# Antibody substitutions against a Streptomyces LuxR C-terminal-related transcriptional regulator

Target sequence: MTTPAALTPRQRQVLVLAANGHGDTSIGHAIGISRATVRRHLQGAFGVLGVRDRTQAVAVALRLGEVALGDVRVPVTSPLGPQQTREGPSVAA

Starting antibody Fv, with each chain numbered sequentially: VH: EVKLEESGGGLVQPGGSMKLSCVASGFTFSSNSINWVRQSPEKGLEWVAEIEQSPRSDVTYYAESVKGRFTISSDKSKRSVYLQMNNLRAEDTGIYFCSLHLLIDDYWGQGTLVTVSS VL: QAVVTQESALTTSPGETVTLTCRSSTGAIDSQIDPNWVQEKPDHLFTGLIGGTSLRLPGVPARFSGSLIGDKAALTITGAQTDDEAIYFCALEGDDYIVFGGGTKLTVL

The predicted pose of the binder on its target:
């Protein structure tokens, strides 16, 4: 109810990693904090965003511009991902 | 919205085995943590196991009282989490709930009863 | 293993403030261990209330608050309602484990 109006930098950082498929353990290792602390940041972010789960948190954060689309990578294994272009002098820009 | 439904409980003899299932809906199954928690009159609530799922990897955790005897696993295509319980003891008797982790949204199923008795 | 201790029962009245406590046999609660609070109503209806000492889960009324008091975790209900009659569990969460207390039965008369 009395949550901040915007995400903290740490909450945003945690959400970016979550949006890129990291679990709480992996997020903790990546940013040097415990898994319990990662979960606290997620819990706080849920309160700020007014959401109840991780999928909704990422979607709403993206829609509100709290997480940039450019920070979310398309996996190289994605069948719908960007096609590699052939390297050559005739490739149009 | 979020729905968790346990099944597979029943009567089993000490030393026996049993597999519980938890079917989940209403959230992204591949990106959340599912826990097994059990309740008995003698011990109250007791956390049993967790599977932390992510697109990159799954990580499992177990209470000391069940390590080596219980295995938590998932089948993402069936949106299901399982608890394989081996070498069961009388102290494993209780109502087993699956639950979404406490940090996010704390959703619980209705529970399935496991009775370990001679 | 830590033993988590809670009052077995407490009685309050509608409109009163009541505080439930939770302590660990291993001593102080630090940044590696987080207290959480879960409510159980009849027929095993569990609802998470508080995570990480003081953070209310989504949809939890503002009358529920969490804190540390000395070496204990505390759940305070400010202005108890008859619908708050329930069993309240403290859960201490570490990096790879969760330990529940025995639960406090709160009666609201």
């Amino acid at each position: 109810m009395t949550t901040p109006a915007a995400l903290t930098p740490r909450q945003r950082q945690v959400l970016v990693l979550a949006a890129n498929g990291h679990g709480d353990t992996s997020i903790g290792h990546a940013i040097g904090i415990s898994r319990a602390t990662v979960r606290r940041h997620l819990q706080g972010a849920f309160g700020v965003l007014g959401v109840r789960d991780r999928t909704q948190a990422v979607a709403v954060a993206l829609r509100l511009g709290e997480v940039a689309l450019g920070d979310v990578r398309v996996p190289v294994t994605s069948p719908l991902g960007p096609q590699q272009t052939r390297e050559g002098p005739s490739v149009a820009a | 919205e979020v729905k968790l439904e346990e099944s597979g409980g029943g009567l089993v003899q000490p030393g026996g085995s049993m597999k519980l299932s938890c079917v989940a809906s209403g959230f992204t199954f591949s990106s959340n943590s599912i826990n097994w928690v059990r309740q008995s009159p003698e011990k109250g609530l007791e956390w049993v196991a967790e599977i932390e799922q992510s697109p990159r990897s799954d990580v499992t955790y177990y209470a000391e009282s069940v390590k080596g005897r219980f295995t938590i696993s998932s089948d993402k295509s069936k949106r299901s989490v399982y608890l394989q319980m081996n070498n069961l003891r009388a102290e494993d008797t209780g109502i087993y709930f699956c639950s979404l982790h406490l940090l996010i949204d704390d959703y619980w199923g209705q529970g399935t009863l496991v009775t370990v008795s001679s | 293993q830590a033993v988590v201790t809670q009052e077995s029962a407490l009685t309050t009245s509608p409109g009163e403030t009541v505080t439930l406590t939770c302590r660990s046999s291993t001593g102080a609660i630090d940044s590696q261990i987080d207290p959480n609070w879960v409510q159980e109503k009849p027929d095993h209806l569990f609802t998470g209330l508080i995570g990480g000492t003081s953070l209310r889960l989504p949809g939890v009324p503002a009358r529920f608050s969490g804190s540390l008091i000395g070496d204990k975790a505390a759940l305070t209900i400010t202005g108890a309602q008859t619908d708050d009659e329930a069993i309240y569990f403290c859960a201490l969460e570490g990096d790879d484990y969760i330990v529940f207390g025995g639960g406090t039965k709160l009666t609201v008369l």

All structures and effects here come from computational prediction, and none has been measured.

## VH p.Glu52Thr

What happens when VH Glu52, in CDR-H2, becomes threonine?

Predicted affinity is much lower, and the starting design remains the current lead. VH Glu52 forms salt bridges with target Arg35 and Arg39, hydrogen-bonds to the side chain and backbone of target Thr25, and rests against Thr25 and the like-charged Asp24. The mutant has no reliably predicted pose. Short, neutral threonine cannot form salt bridges, which plausibly explains the loss.

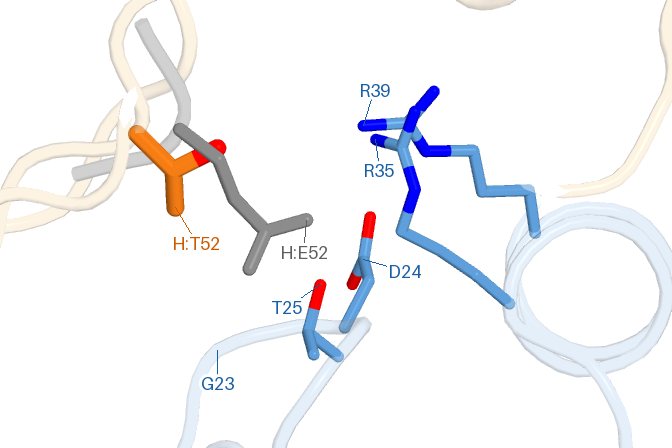
VH p.Glu52Thr is overlaid on the earlier pose, with the old side chain gray, the new one orange, and target residues including Thr25, Arg35 and Arg39 blue. Dashes in these pictures mark polar contacts in a single prediction; the discussion ignores those that don't recur across predictions.

## VH p.Glu52Lys

How does lysine fare at the same position?

It comes out far behind in the prediction and is dropped. No dependable pose emerges, so its contacts are unknown. Lysine has the length that threonine lacks, but it would put a positive charge beside target Arg35 and Arg39, probably turning attraction into repulsion.

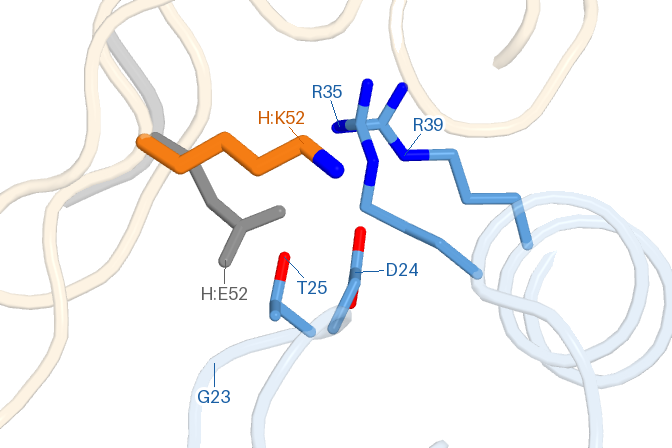
VH p.Glu52Lys is overlaid on the earlier pose near target Asp24, Arg35 and Arg39.

## VH p.Glu52Met

What is the effect of methionine in place of VH Glu52?

This substitution is predicted to be very damaging, so glutamate stays. Once again the complex cannot be modelled with confidence. Methionine is flexible, uncharged and roughly the size of glutamate, which suggests that filling the space is not enough and that the target's arginines need the carboxylate.

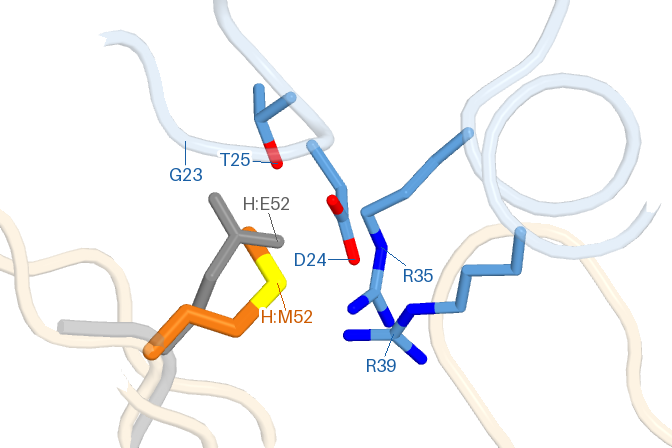
VH p.Glu52Met is overlaid on the earlier pose near target Thr25, Arg35 and Arg39.

## VL p.Asp95Pro

What follows from putting proline at VL position 95, in CDR-L3?

The mutant has lower predicted affinity and is set aside. VL Asp95 hydrogen-bonds through its backbone to target Arg35 and through its side chain to that arginine's backbone. With proline, the pose is uncertain. Its ring offers no hydrogen-bonding group and restricts the loop's shape, and either property could disrupt this pairing.

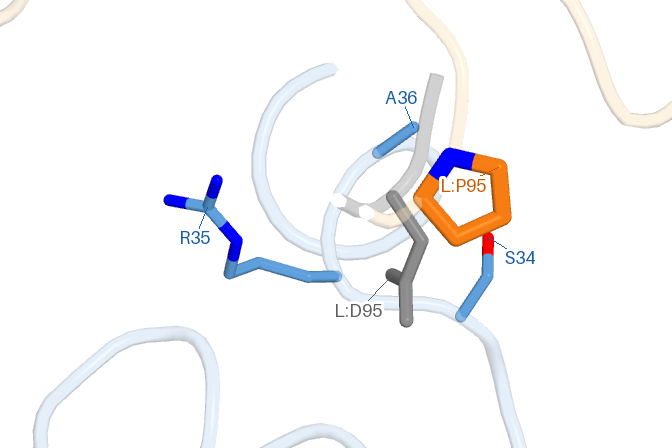
VL p.Asp95Pro is overlaid on the earlier pose beside target Ser34, Arg35 and Ala36.

## VH p.Asp105Glu

How does lengthening the acidic side chain at VH position 105, in CDR-H3, affect the design?

The substitution is predicted to be advantageous, and this mutant becomes the current lead. VH Asp105 lies against target Arg52. Glutamate instead forms a salt bridge with target Arg54, hydrogen-bonds to its backbone, and contacts target Phe46 and the like-charged Asp53.

The pose also shifts. VH His101 gains a hydrogen bond and packing with target Arg54, and VH Ser31 bonds to the backbone of target His22. Meanwhile, VH Thr28 loses target Thr55, VH Glu50 loses its salt bridge to target Arg39, and VH Arg56 loses the backbone of target Asn20. The extra reach probably helps the acid meet an arginine, though the rearrangement may contribute too.

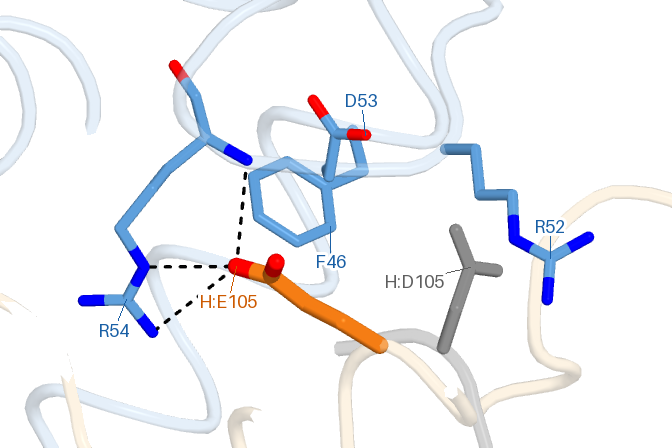
VH p.Asp105Glu is shown with target Phe46, Arg52, Asp53 and Arg54.

## VL p.Leu55Lys

What does lysine do in place of VL Leu55, in CDR-L2?

Predicted affinity is about the same, and the current lead keeps leucine. In this pose VL Leu55 only grazes target Arg40 and Gln43, while lysine makes no persistent contact. There seems to be little to lose at this edge of the interface.

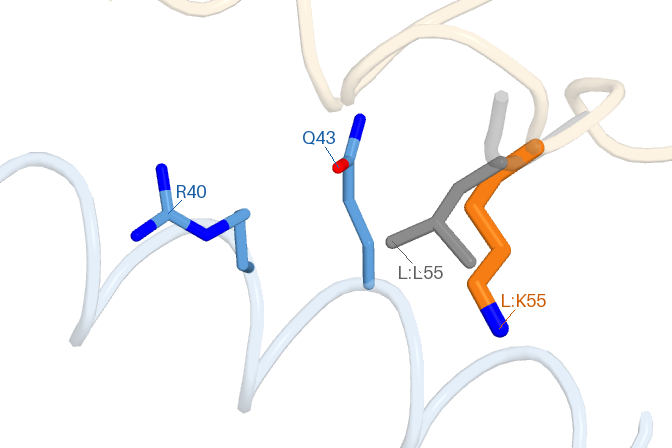
VL p.Leu55Lys is shown near target Arg40 and Gln43.

## VL p.Ser31Asp/p.Gln32Asp/p.Asp34Asn

How does the design respond to these combined CDR-L1 substitutions?

The mutant comes out ahead in the prediction and takes over as the current lead. Previously, neither VL Ser31 nor VL Gln32 stays in contact with the target. Now VL Asp31 brushes target Thr37 and Arg40, and VL Asp32 hydrogen-bonds to target Ser34 and Thr37, whose hydroxyls suit a carboxylate. VL Asn34 trades the old salt bridge with target Arg40 for hydrogen bonds to that residue and the backbone of target Ala36.

The pose moves again. VH Ser33 and VH Glu50 regain their polar links to target Arg39, and VH Ser54 bonds to the backbone of target Gly21. The contacts of VH Ser31 with target His22 and VH His101 with target Arg54 disappear. A broader polar network may explain the gain, but no single substitution can take the credit.

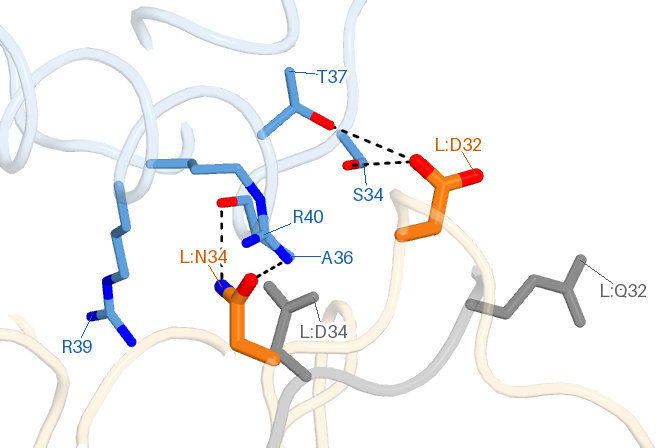
VL p.Gln32Asp/p.Asp34Asn is shown with target Ser34, Ala36, Thr37 and Arg40.

## VH p.Ser33Tyr

What happens if VH Ser33, in CDR-H1, becomes tyrosine?

Predicted affinity is lower, so serine is retained. Serine hydrogen-bonds to target Arg39. Tyrosine gives up that bond, lies against target Gly23, Asp24 and Arg54, and hydrogen-bonds to Arg54 and the Asp24 backbone. The added contacts do not translate into a gain, perhaps because a small hydroxyl side chain fits better beside Arg39.

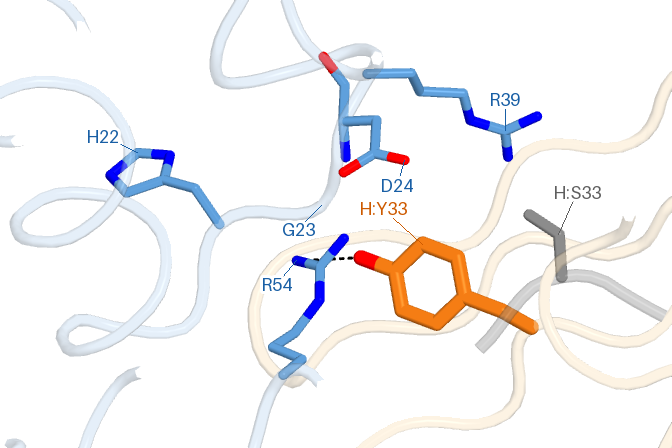
VH p.Ser33Tyr is shown with target Gly23, Asp24, Arg39 and Arg54.

## VL p.Leu55Lys with the altered CDR-L1

How does lysine at VL position 55 fare in the current lead?

It is predicted to be tolerated, with no clear gain, and is not carried forward. Leucine now sits against target Gln43, whereas lysine makes only glancing contact. That packing apparently contributes little.

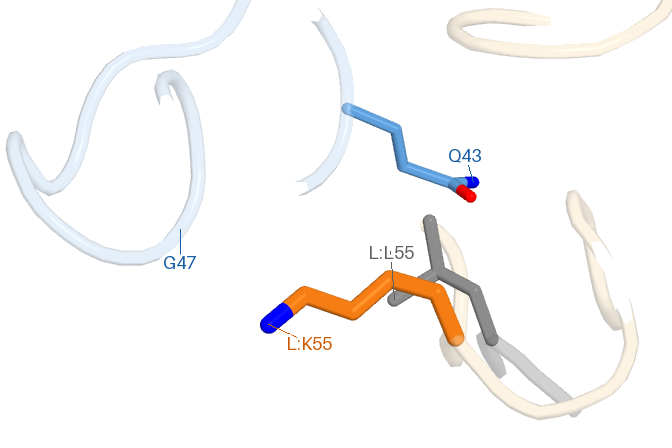
VL p.Leu55Lys is shown near target Gln43 and Gly47.

## VH p.Glu52Phe

What does an aromatic side chain do at VH position 52?

The mutant falls far behind in the prediction, leaving the current lead unchanged. No trustworthy pose is found. Phenylalanine could in principle stack against arginine, but it cannot reproduce glutamate's salt bridges to target Arg35 and Arg39 or its side-chain hydrogen bonding to target Thr25. The missing carboxylate is common to every replacement tried here and is the likeliest cause.

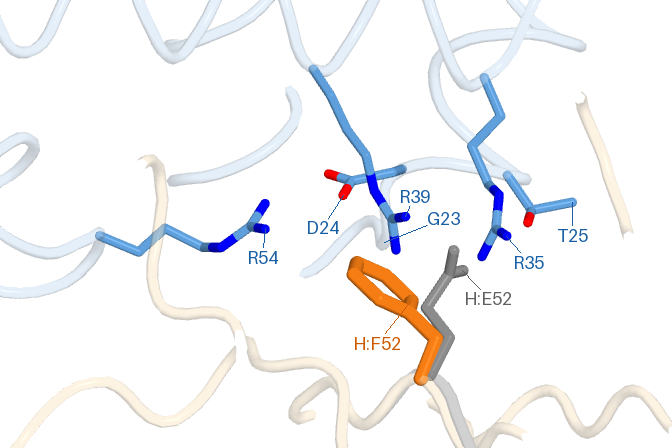
VH p.Glu52Phe is overlaid on the earlier pose near target Thr25, Arg35, Arg39 and Arg54.

## VH p.Ser54His/p.Leu103Tyr and VL p.Asp32Gln

What is the result of changing CDR-H2, CDR-H3 and CDR-L1 together in this way?

The combination is predicted to be damaging and is discarded. VH His54 contacts target Gly23 in place of serine's bond to the Gly21 backbone. Where VH Leu103 rests on target Arg39, tyrosine also reaches Asp24, Leu42 and Phe46, hydrogen-bonding to Asp24 and Arg54 and, through its backbone, to Gln43. VL Gln32 stays bonded to target Ser34 but loses Thr37.

Elsewhere, VH Leu102 meets target Arg39 and VL Asp95 meets target Ser34, while VH Glu52 no longer packs against target Asp24 and Thr25. Disturbing that sensitive glutamate may outweigh the new contacts, although the substitutions' separate effects are unknown.

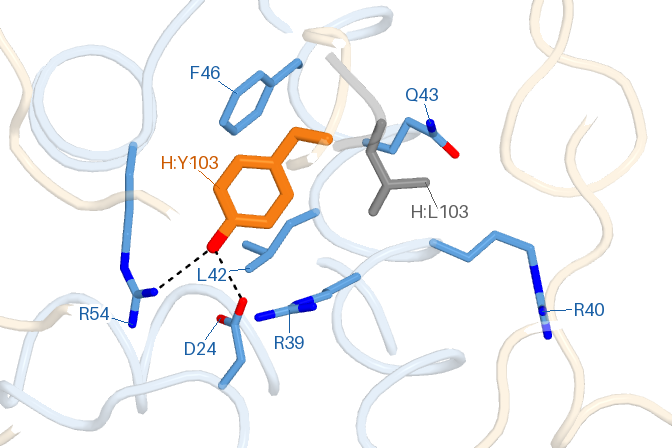
VH p.Leu103Tyr is shown with target Asp24, Arg39, Leu42, Gln43, Phe46 and Arg54.

## VH p.Arg56Leu

How does leucine compare with arginine at VH position 56, in CDR-H2?

Predicted affinity is higher, making this mutant the current lead. Both residues lie against target Gly21 and His22 and share a backbone-to-backbone hydrogen bond with Gly21. Leucine gives up arginine's bonds to target His22 and the Asn20 backbone, and VH Ser54 loses its bond to target Gly21.

Lost bonds do not explain an improvement. One possibility is that leucine preserves the packing without the cost of stripping water from a charged group.

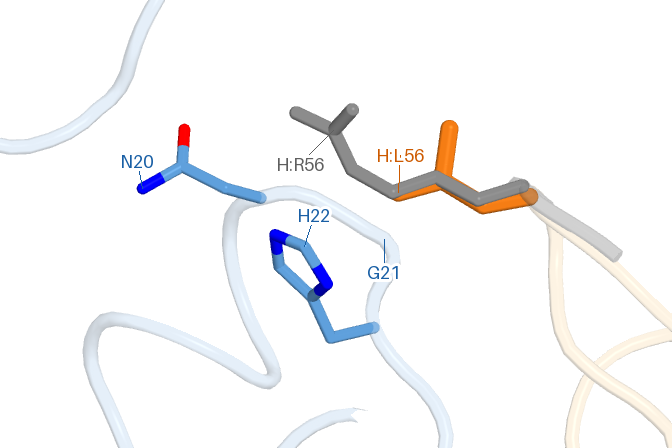
VH p.Arg56Leu is shown with target Asn20, Gly21 and His22.

## VH p.Leu56His

What happens when the new VH Leu56 becomes histidine?

Histidine comes out behind in the prediction, so leucine stays. It keeps the packing against target Gly21 and His22 and the backbone bond to Gly21, and it restores a hydrogen bond to the target Asn20 backbone. Arginine and histidine both make that bond and both trail leucine, suggesting that nonpolar packing is worth more here.

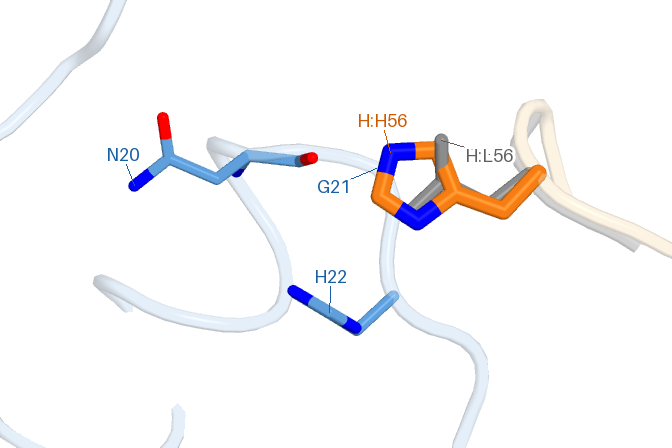
VH p.Leu56His is shown with target Asn20, Gly21 and His22.

## VH p.Pro55Ala/p.Leu103Pro and VL p.Gly94Thr

What comes of these substitutions in CDR-H2, CDR-H3 and CDR-L3?

Together they lower predicted affinity, and none is kept. VH Ala55 retains proline's contact with target Gly21 and adds a backbone bond to it. In the current lead, VH Leu103 nestles against target Arg39, Leu42, Gln43 and Phe46, with its backbone bonded to Gln43. Proline keeps only the packing against Arg39 and Gln43.

VL Gly94 skims target Arg35 and Ala36, whereas threonine skims only Arg35, and VL Asn34 stops packing against target Ala36. Reduced hydrophobic contact is a plausible cause, but it is not tested on its own.

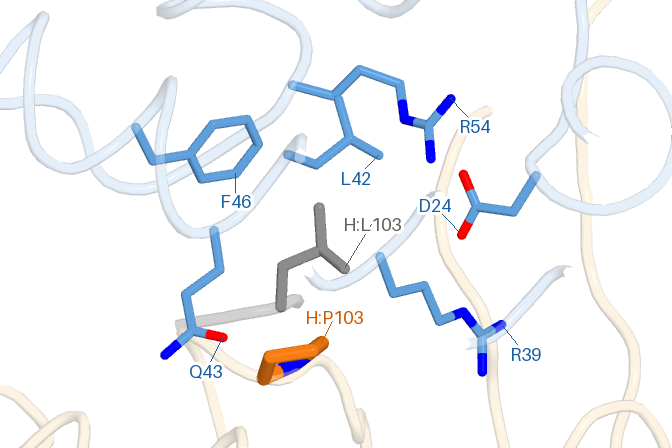
VH p.Leu103Pro is shown with target Arg39, Leu42, Gln43 and Phe46.

## VH p.Ser33Tyr/p.Leu103Pro and VL p.Gly94Thr

How do the same CDR-H3 and CDR-L3 substitutions fare alongside tyrosine at VH position 33?

This mutant is predicted to be far behind, and the current lead stands. VH Tyr33 exchanges serine's hydrogen bond to target Arg39 for packing against Asp24, Arg39 and Arg54 and bonds to Asp24 and Arg54. VH Pro103 here preserves leucine's contacts with target Leu42, Gln43 and Phe46 but loses Arg39. VL Thr94 grazes only target Ala36, and VL Asn34 loses its bond to that residue's backbone.

Tyrosine is already unfavorable alone, and weakened contact around target Arg39 and Ala36 may compound its effect.

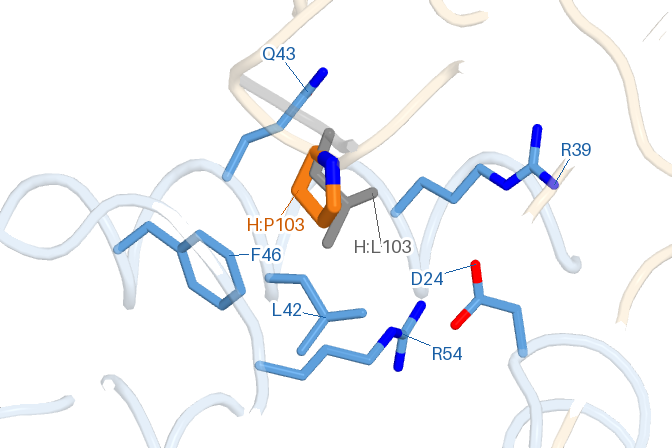
VH p.Leu103Pro is shown with target Asp24, Arg39, Leu42, Gln43, Phe46 and Arg54.

## The resulting design

The best design overall carries VH p.Arg56Leu/p.Asp105Glu and VL p.Ser31Asp/p.Gln32Asp/p.Asp34Asn. Its predicted affinity is much higher than that of the starting design, and its interface is modelled with moderate confidence.

Final sequence: VH: EVKLEESGGGLVQPGGSMKLSCVASGFTFSSNSINWVRQSPEKGLEWVAEIEQSPLSDVTYYAESVKGRFTISSDKSKRSVYLQMNNLRAEDTGIYFCSLHLLIEDYWGQGTLVTVSS VL: QAVVTQESALTTSPGETVTLTCRSSTGAIDDDINPNWVQEKPDHLFTGLIGGTSLRLPGVPARFSGSLIGDKAALTITGAQTDDEAIYFCALEGDDYIVFGGGTKLTVL

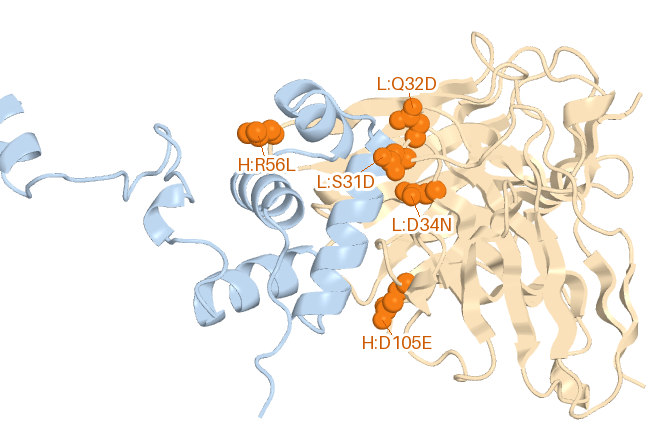
The whole final complex shows the target in pale blue and the antibody in pale orange, with side chains that differ from the start as orange spheres.

## What this target wants from a binder

Above all, the predictions favor acidic side chains facing target Arg35 and Arg39. VH Glu52 is the most sensitive position tested, supported by VH Glu50 and VL Glu93, while VL Asp95 hydrogen-bonds to target Arg35. Glutamate is also preferred to aspartate at VH position 105, where it pairs with target Arg52 in the final model.

Around this charged center, the predictions favor small serine at VH position 33 and nonpolar leucine at VH position 56, against target Gly21 and His22. VH Leu103 and Ile104 cover the patch around target Phe46, although Leu103 is only varied in combinations. VL Asp31, Asp32 and Asn34 are favored as a group along target Ser34, Ala36, Thr37 and Arg40. VL position 55 accepts either leucine or lysine.

The predictions argue against removing the carboxylate at VH position 52, placing tyrosine at VH position 33 or proline at VL position 95, and using arginine or histidine at VH position 56. Extra contacts alone are a poor guide to predicted affinity for this target.